A tryptophan offers the largest side chain in a mostly helical patch on the anti-sigma factor antagonist from Actinomycetes. That patch, which also holds leucines, threonines, an alanine and a glycine, is the site for the nanobody variants compared here. Every structure is a computer model of the complex, and every binding outcome is a prediction rather than a measurement.

Target sequence: MASGDGQDAGDLEVSVRWRGPAAVVTVGGEIDLVTAPELGEFVGGVLEREPGVLVVDLRAVDFLSSSGLQVLAGAHRKLDAGALRVVSTSTVTSRPFTTTGLDEWIALFPSVDQALAGVAGAGG

Starting nanobody: EVQLVESGGGLVQPGRSLTLSCAASGFTISGNLWGWYRQAPGKQRELVAAIYGDNTLYADSVKGRFTISRDNAKNSIYLQMNSLRPEDTALYYCAAYIDWTGILYWGQGTQVTVSS

Residues are numbered sequentially along each chain, not by an antibody scheme. At the start, the nanobody's CDR2 meets the target's Gln70, Ala73 and Trp105, while CDR3 covers Ser65, Ser66, Pro96, Thr99 and Thr100. From the binder's framework, Tyr37 hydrogen-bonds to the backbone of target Thr100, and Leu47 rests against target Leu102 and Trp105. Each variant is made from the parent, the best design so far, and compared with it.

What does N55V do in CDR2, where the binder's Asn55 only grazes the target's Gln70, Gly74 and Arg77?

Prediction: The replacement is predicted to strengthen binding, and this variant becomes the parent. Val55 packs against all three target residues and Ala73 as well, although binder Ala59 loses contact with target Trp105. Alanine and glycine leave a low spot on a helix surface, which a compact, nonpolar valine probably fills better than a polar amide.

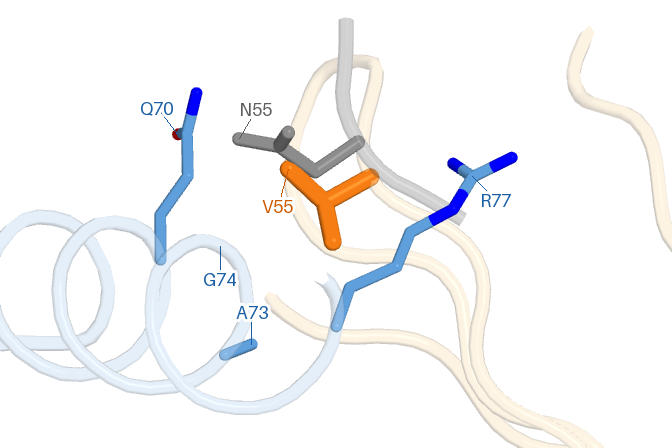
N55V, with the old side chain in gray, the new one in orange, and target Gln70, Ala73, Gly74 and Arg77 in blue. These views use one predicted model apiece and draw its polar contacts as dashes; only those that persist from model to model count as bonds in the text.

In CDR3, the binder's Tyr97 lies against the target's Pro96, Thr99 and Thr100. How does Y97I fare?

Prediction: Predicted binding is much weaker. Of those partners, Ile97 keeps only Thr100, and binder Asp99 also loses its packing against target Ser65. Isoleucine is hydrophobic, but it seems to lack the reach and broad face that let a tyrosine ring cover this stretch.

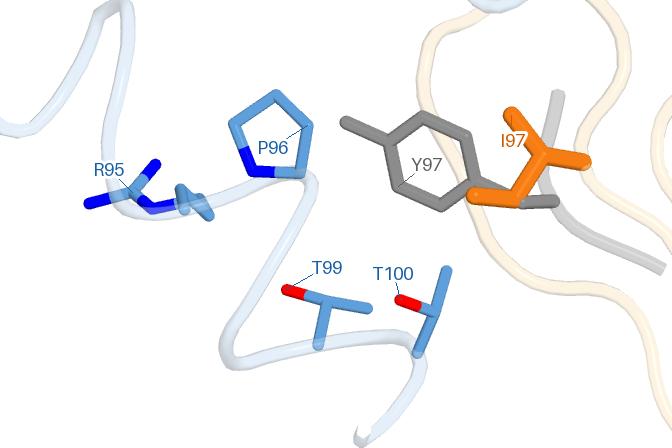
Y97I beside target Arg95, Pro96, Thr99 and Thr100.

What about W34M, at a CDR1 tryptophan that has no consistent contact with the target?

Prediction: Predicted binding is essentially unchanged, so the parent stays. Met34 makes no lasting contact either, which may explain the indifference. A backbone hydrogen bond between binder Gly31 and target Ser66 disappears at no evident cost.

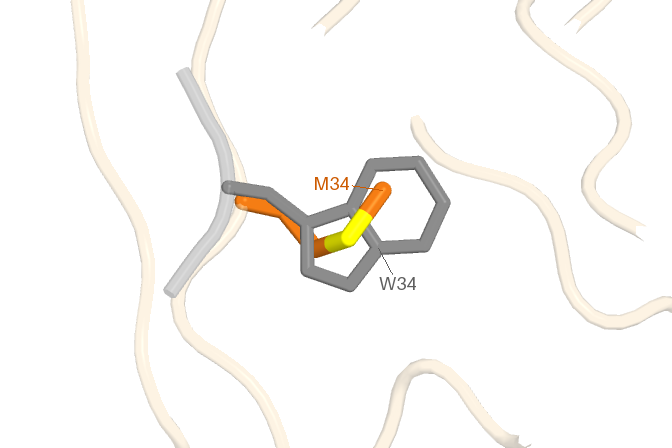
W34M, with no target residue near enough to be drawn.

The parent's Val55 sits against the target's Gln70, Ala73, Gly74 and Arg77. What happens with V55S?

Prediction: Serine is predicted to weaken binding. It reaches only Gln70, and elsewhere binder Leu33 comes away from target Thr100. A small, polar side chain probably leaves bare the helix surface that valine covers.

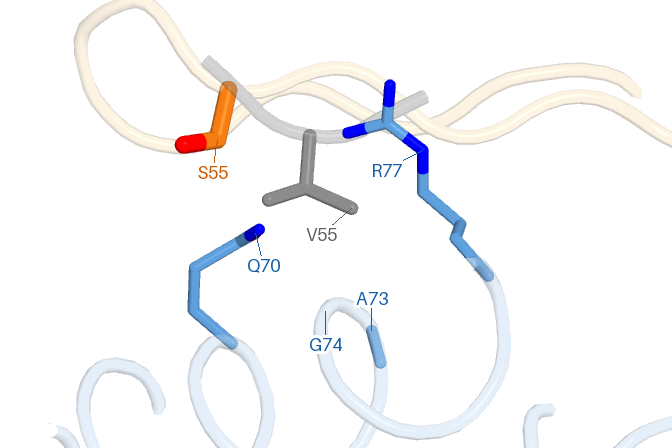
V55S facing target Gln70, Ala73, Gly74 and Arg77.

How does L104Q play out in CDR3, where the binder's leucine touches the target's Thr99 and Thr100?

Prediction: There is little change in predicted binding, and the parent keeps its leucine. Gln104 still touches both threonines and adds a hydrogen bond to the Thr99 backbone. An amide must give up bonds to water to make such a contact, so gain and cost may roughly cancel.

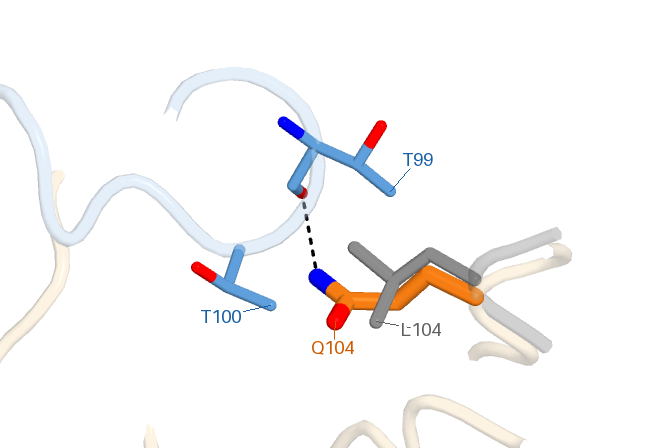
L104Q next to target Thr99 and Thr100.

Leu57, in the parent's CDR2, nestles among the target's Ala73, His76 and Trp105. What follows from L57I?

Prediction: Predicted binding is weaker. Ile57 holds on to Ala73 and Trp105 but loses His76. The two side chains have the same atoms, with isoleucine branching closer to the backbone, so the difference probably comes down to shape.

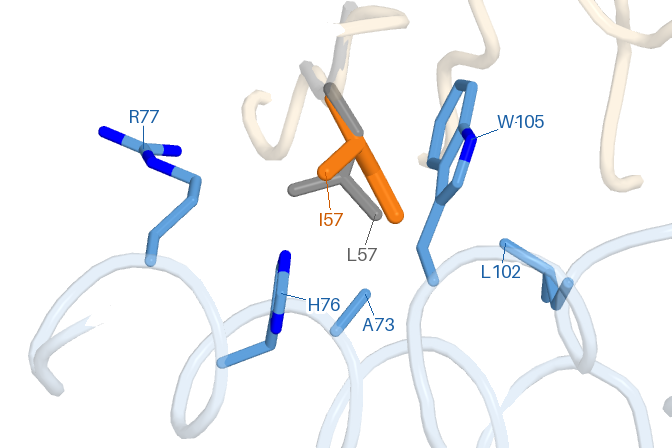
L57I among target Ala73, His76, Arg77, Leu102 and Trp105.

What if L57Y puts an aromatic ring where that leucine meets target Ala73, His76 and Trp105?

Prediction: This replacement is predicted to weaken binding greatly. Tyr57 touches Ala73 and Trp105 but not His76, and the binder's nearby Val55 loses target Ala73 and Gly74. The larger ring may prop CDR2 away from the helix, spoiling its neighbor's fit along with its own.

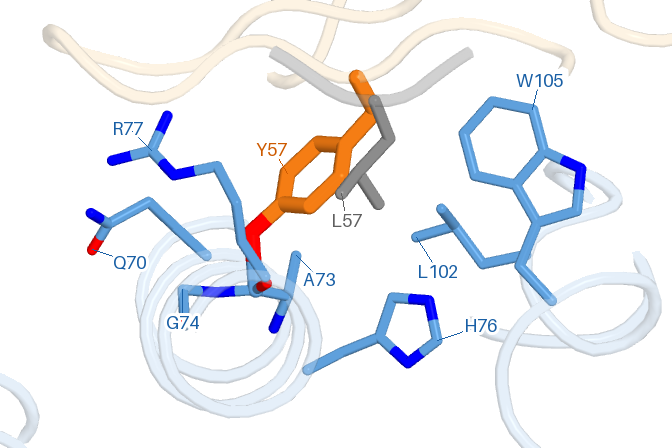
L57Y with target Gln70, Ala73, Gly74, His76, Arg77, Leu102 and Trp105.

Back at the binder's Leu104, which leans on target Thr99 and Thr100, what does L104N do?

Prediction: Predicted binding stays about level, and the replacement is not carried forward. Asn104 packs against Thr99 and hydrogen-bonds to its backbone, but gives up Thr100. Contacts also appear elsewhere, including one between binder Leu47 and target Gly101, with no net benefit. As with glutamine, a polar amide seems acceptable here.

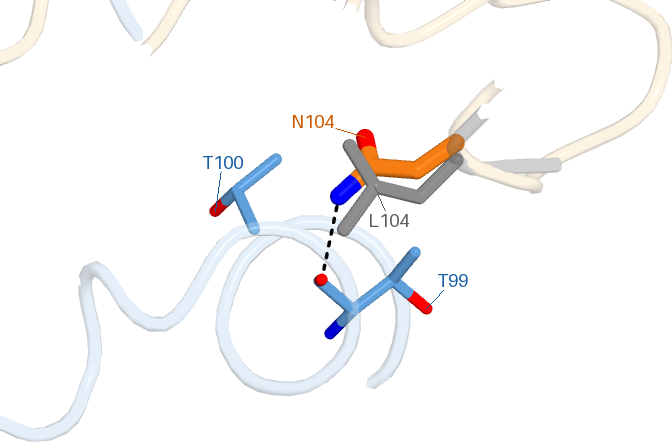
L104N alongside target Thr99 and Thr100.

What comes of V55Y, which exchanges the binder valine on target Gln70, Ala73, Gly74 and Arg77 for a tyrosine?

Prediction: Predicted binding is far weaker than the parent's. Tyr55 keeps Gln70, Gly74 and Arg77 but misses Ala73, just as asparagine and serine do. The ring is probably too bulky to settle as close to the helix as valine can.

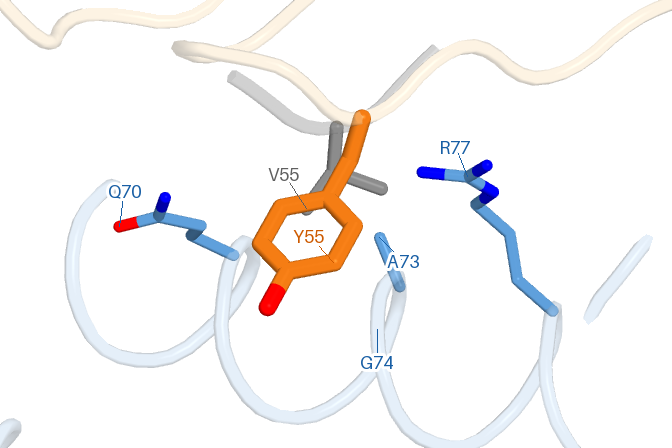
V55Y against target Gln70, Ala73, Gly74 and Arg77.

Ala59, in the parent's CDR2, only brushes the target's Trp105. How does A59F turn out?

Prediction: Phenylalanine is predicted to weaken binding. Phe59 does pack against Trp105, but binder Val55 loses target Gly74. One reading is that making room for the ring disturbs the seating of CDR2, costing more than the aromatic contact returns.

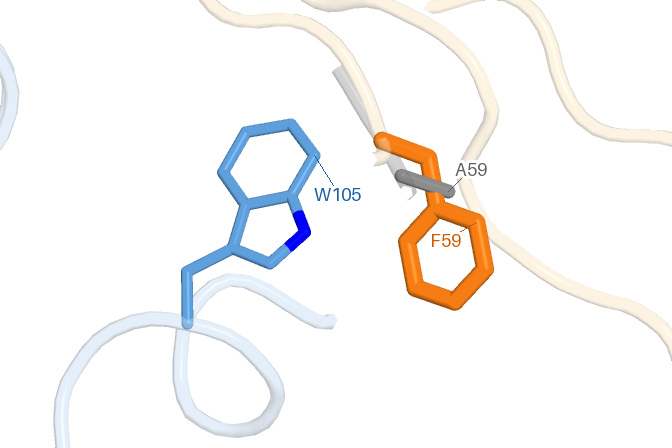
A59F beside target Trp105.

What is the effect of L104H, which replaces the binder leucine resting on target Thr99 and Thr100?

Prediction: With histidine, predicted binding is weaker. His104 touches both threonines and hydrogen-bonds to the Thr99 backbone, as the tolerated glutamine does, so the contacts do not explain the drop. A rigid ring may simply be harder to accommodate.

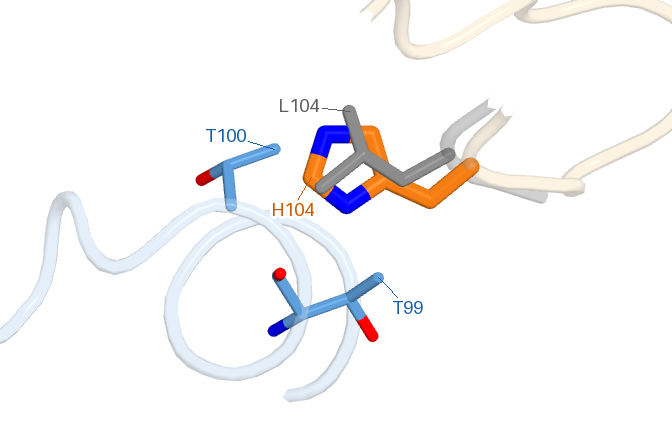
L104H near target Thr99 and Thr100.

In CDR1, the binder's Asn32 makes only glancing contact with target Ser66. What does N32Q bring?

Prediction: Predicted binding is about the same, and the parent is retained. Although longer, Gln32 still only skims Ser66, suggesting that this position lies at the margin of the interface.

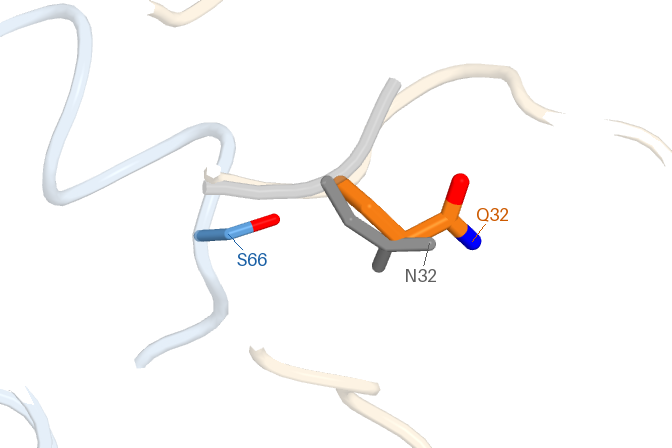
N32Q near target Ser66.

How does L57W compare with the parent, whose leucine contacts target Ala73, His76 and Trp105?

Prediction: Tryptophan is predicted to weaken binding sharply. Binder Trp57 reaches target Leu102 and keeps Ala73 and Trp105, but His76 is lost, as it is with isoleucine and tyrosine. The space appears to suit leucine's outline, and extra hydrophobic bulk does not make up for a poorer fit.

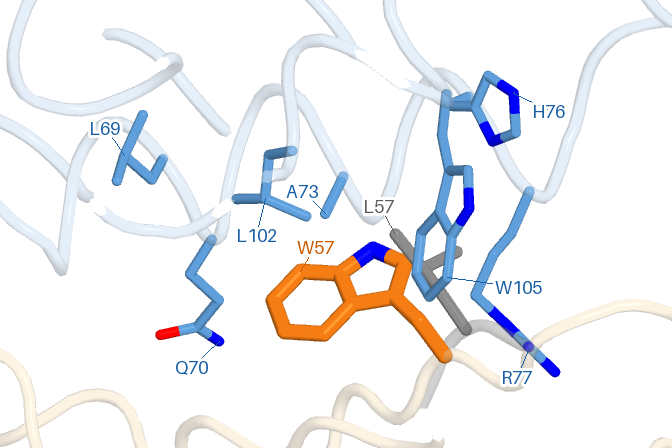
L57W amid target Leu69, Gln70, Ala73, His76, Arg77, Leu102 and Trp105.

What if N32L makes the binder's Asn32, on the fringe of target Ser66, nonpolar?

Prediction: The change leaves predicted binding much as it was, and Asn32 stays. Leu32 has the same faint contact with Ser66. With two amides and a leucine performing alike, the target seems to take little notice of this side chain.

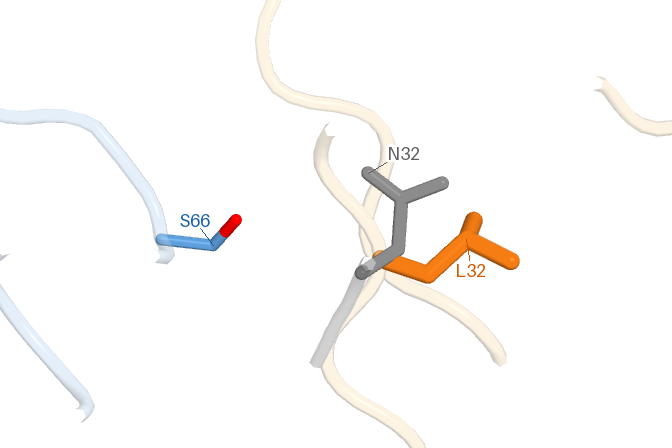
N32L next to target Ser66.

Where the binder's Tyr97 spans target Pro96, Thr99 and Thr100, what does Y97Q do?

Prediction: Predicted binding is weaker. Gln97 leaves all three and touches target Ser66 instead, while binder Asp99 gains hydrogen bonds to target Ser67 and loses its packing against Ser65. The new polar contacts apparently cannot repay the loss of the ring's coverage.

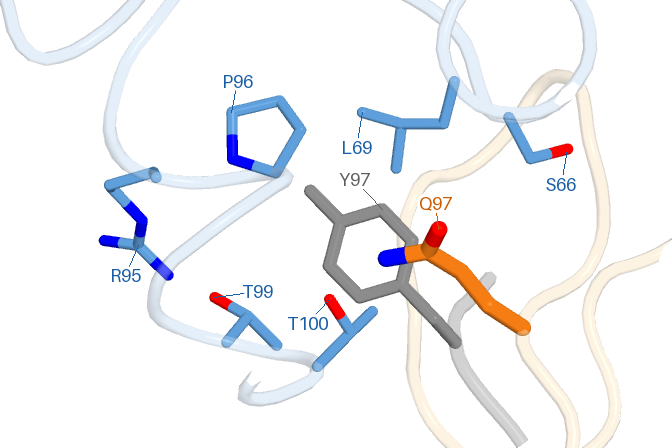
Y97Q with target Ser66, Leu69, Arg95, Pro96, Thr99 and Thr100.

The binder's Asp54, in CDR2, lies just within reach of target Gln70 and Arg77. What happens when D54N removes its charge?

Prediction: No clear difference emerges in predicted binding, so the aspartate remains. Asn54 has equally slight contact with both residues. Any attraction between the aspartate and Arg77 therefore seems to contribute little.

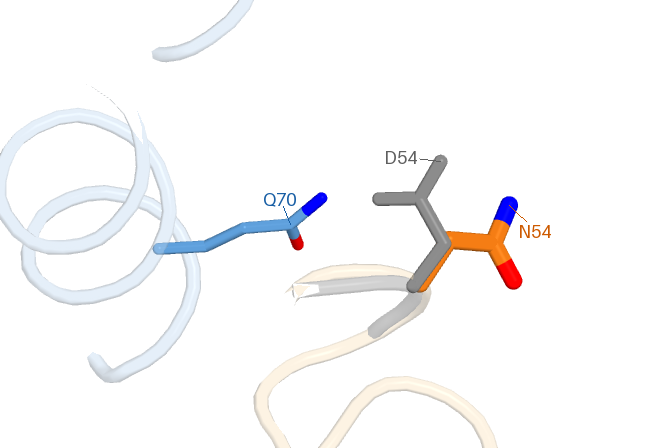
D54N beside target Gln70.

What does Y97R do, putting a positive charge in place of the binder ring on target Pro96, Thr99 and Thr100?

Prediction: Arginine is predicted to weaken binding. Arg97 packs against target Thr100 and Gly101 and forms a salt bridge with target Glu104, but leaves Pro96 and Thr99. Binder Tyr37 also gives up Thr100 and hydrogen-bonds to Glu104. The interface seems to shift toward the new charge pair at the expense of its original packing.

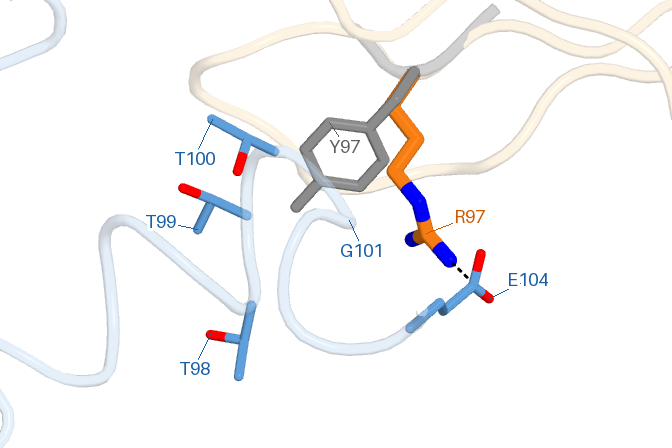
Y97R, with the old binder laid onto the new pose, near target Thr98, Thr99, Thr100, Gly101 and Glu104.

Tyr52, in the binder's CDR2, rests against target Gln70. How does Y52L fare?

Prediction: Predicted binding is stronger, and this variant, which also carries Val55, becomes the parent. Leu52 keeps Gln70 and adds target Leu69, while binder Leu33 gains contact with target Leu102. The smaller, branched side chain probably lets these nonpolar surfaces close together more snugly.

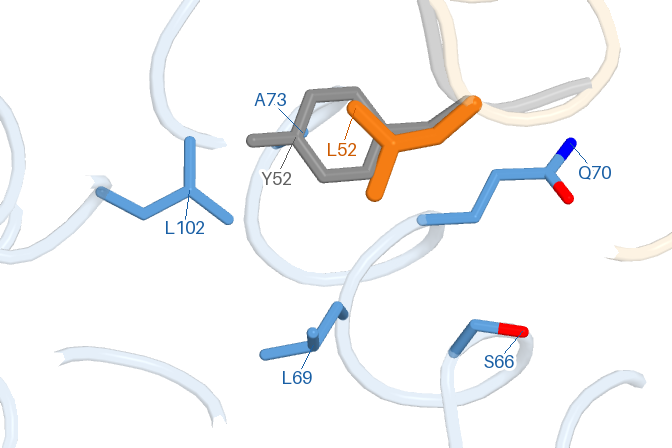
Y52L among target Ser66, Leu69, Gln70, Ala73 and Leu102.

In this parent, Leu104 still lies on target Thr99 and Thr100. What is the result of L104F?

Prediction: The replacement is predicted to weaken binding. Phe104 touches the same threonines, so the contacts offer no explanation. Taken with histidine, it suggests that rings fit poorly at a position where leucine, glutamine and asparagine all serve.

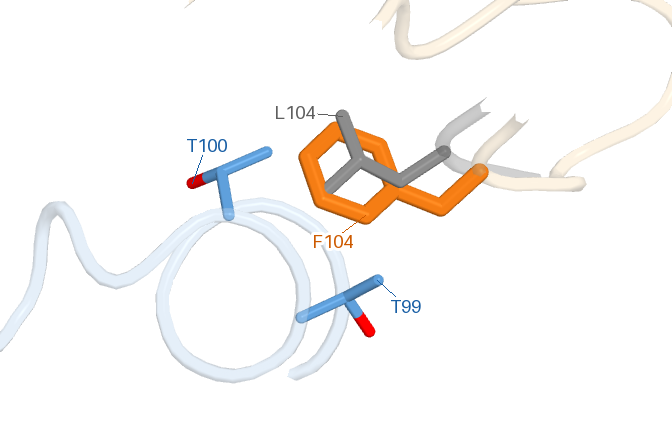
L104F against target Thr99 and Thr100.

The best design of the series is Y52L/N55V. Its predicted binding is much stronger than that of the starting nanobody, and its interface is modeled with confidence.

Final nanobody: EVQLVESGGGLVQPGRSLTLSCAASGFTISGNLWGWYRQAPGKQRELVAAILGDVTLYADSVKGRFTISRDNAKNSIYLQMNSLRPEDTALYYCAAYIDWTGILYWGQGTQVTVSS

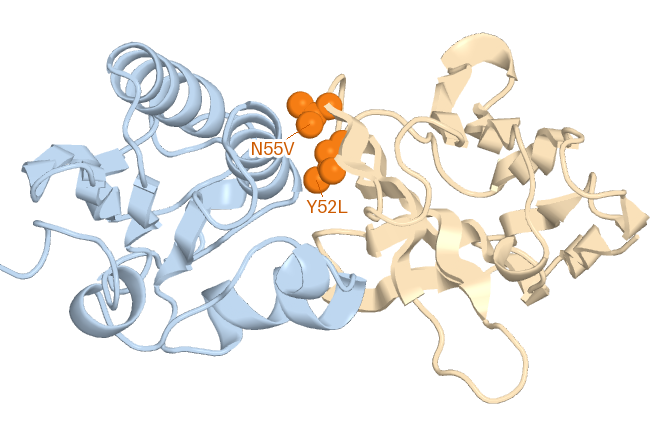
The whole final complex, with the target in pale blue, the binder in pale orange, and the side chains changed by Y52L/N55V as orange spheres.

For this target, the predictions favor modestly sized, nonpolar CDR2 side chains along the helix that carries Leu69 through Arg77. Binder Leu52 covers target Leu69 and Gln70, Val55 sits over Gln70, Ala73 and Gly74, and Leu57 fits among Ala73, His76, Arg77 and Trp105. The binder's Leu33 and Leu47 extend that packing onto target Leu102, though no variant tests them.

In CDR3, the predictions favor tyrosine at position 97, since every alternative tried loses target Pro96 and Thr99. The final model also has hydrogen bonds from binder Tyr37 to the target's Thr100 backbone and from binder Asp99 to target Ser66, both untested by replacement, and from binder Asp54 to target Gln70. Binder positions 32, 34 and 54 tolerate the replacements tried, and position 104 accepts leucine or an amide.

The predictions argue against aromatic rings at binder positions 55, 57, 59 and 104, small polar side chains at 55, and even isoleucine at 57. They also give little reason to trade good packing for an extra hydrogen bond or salt bridge: on this surface, they favor side chains whose shape matches the space available.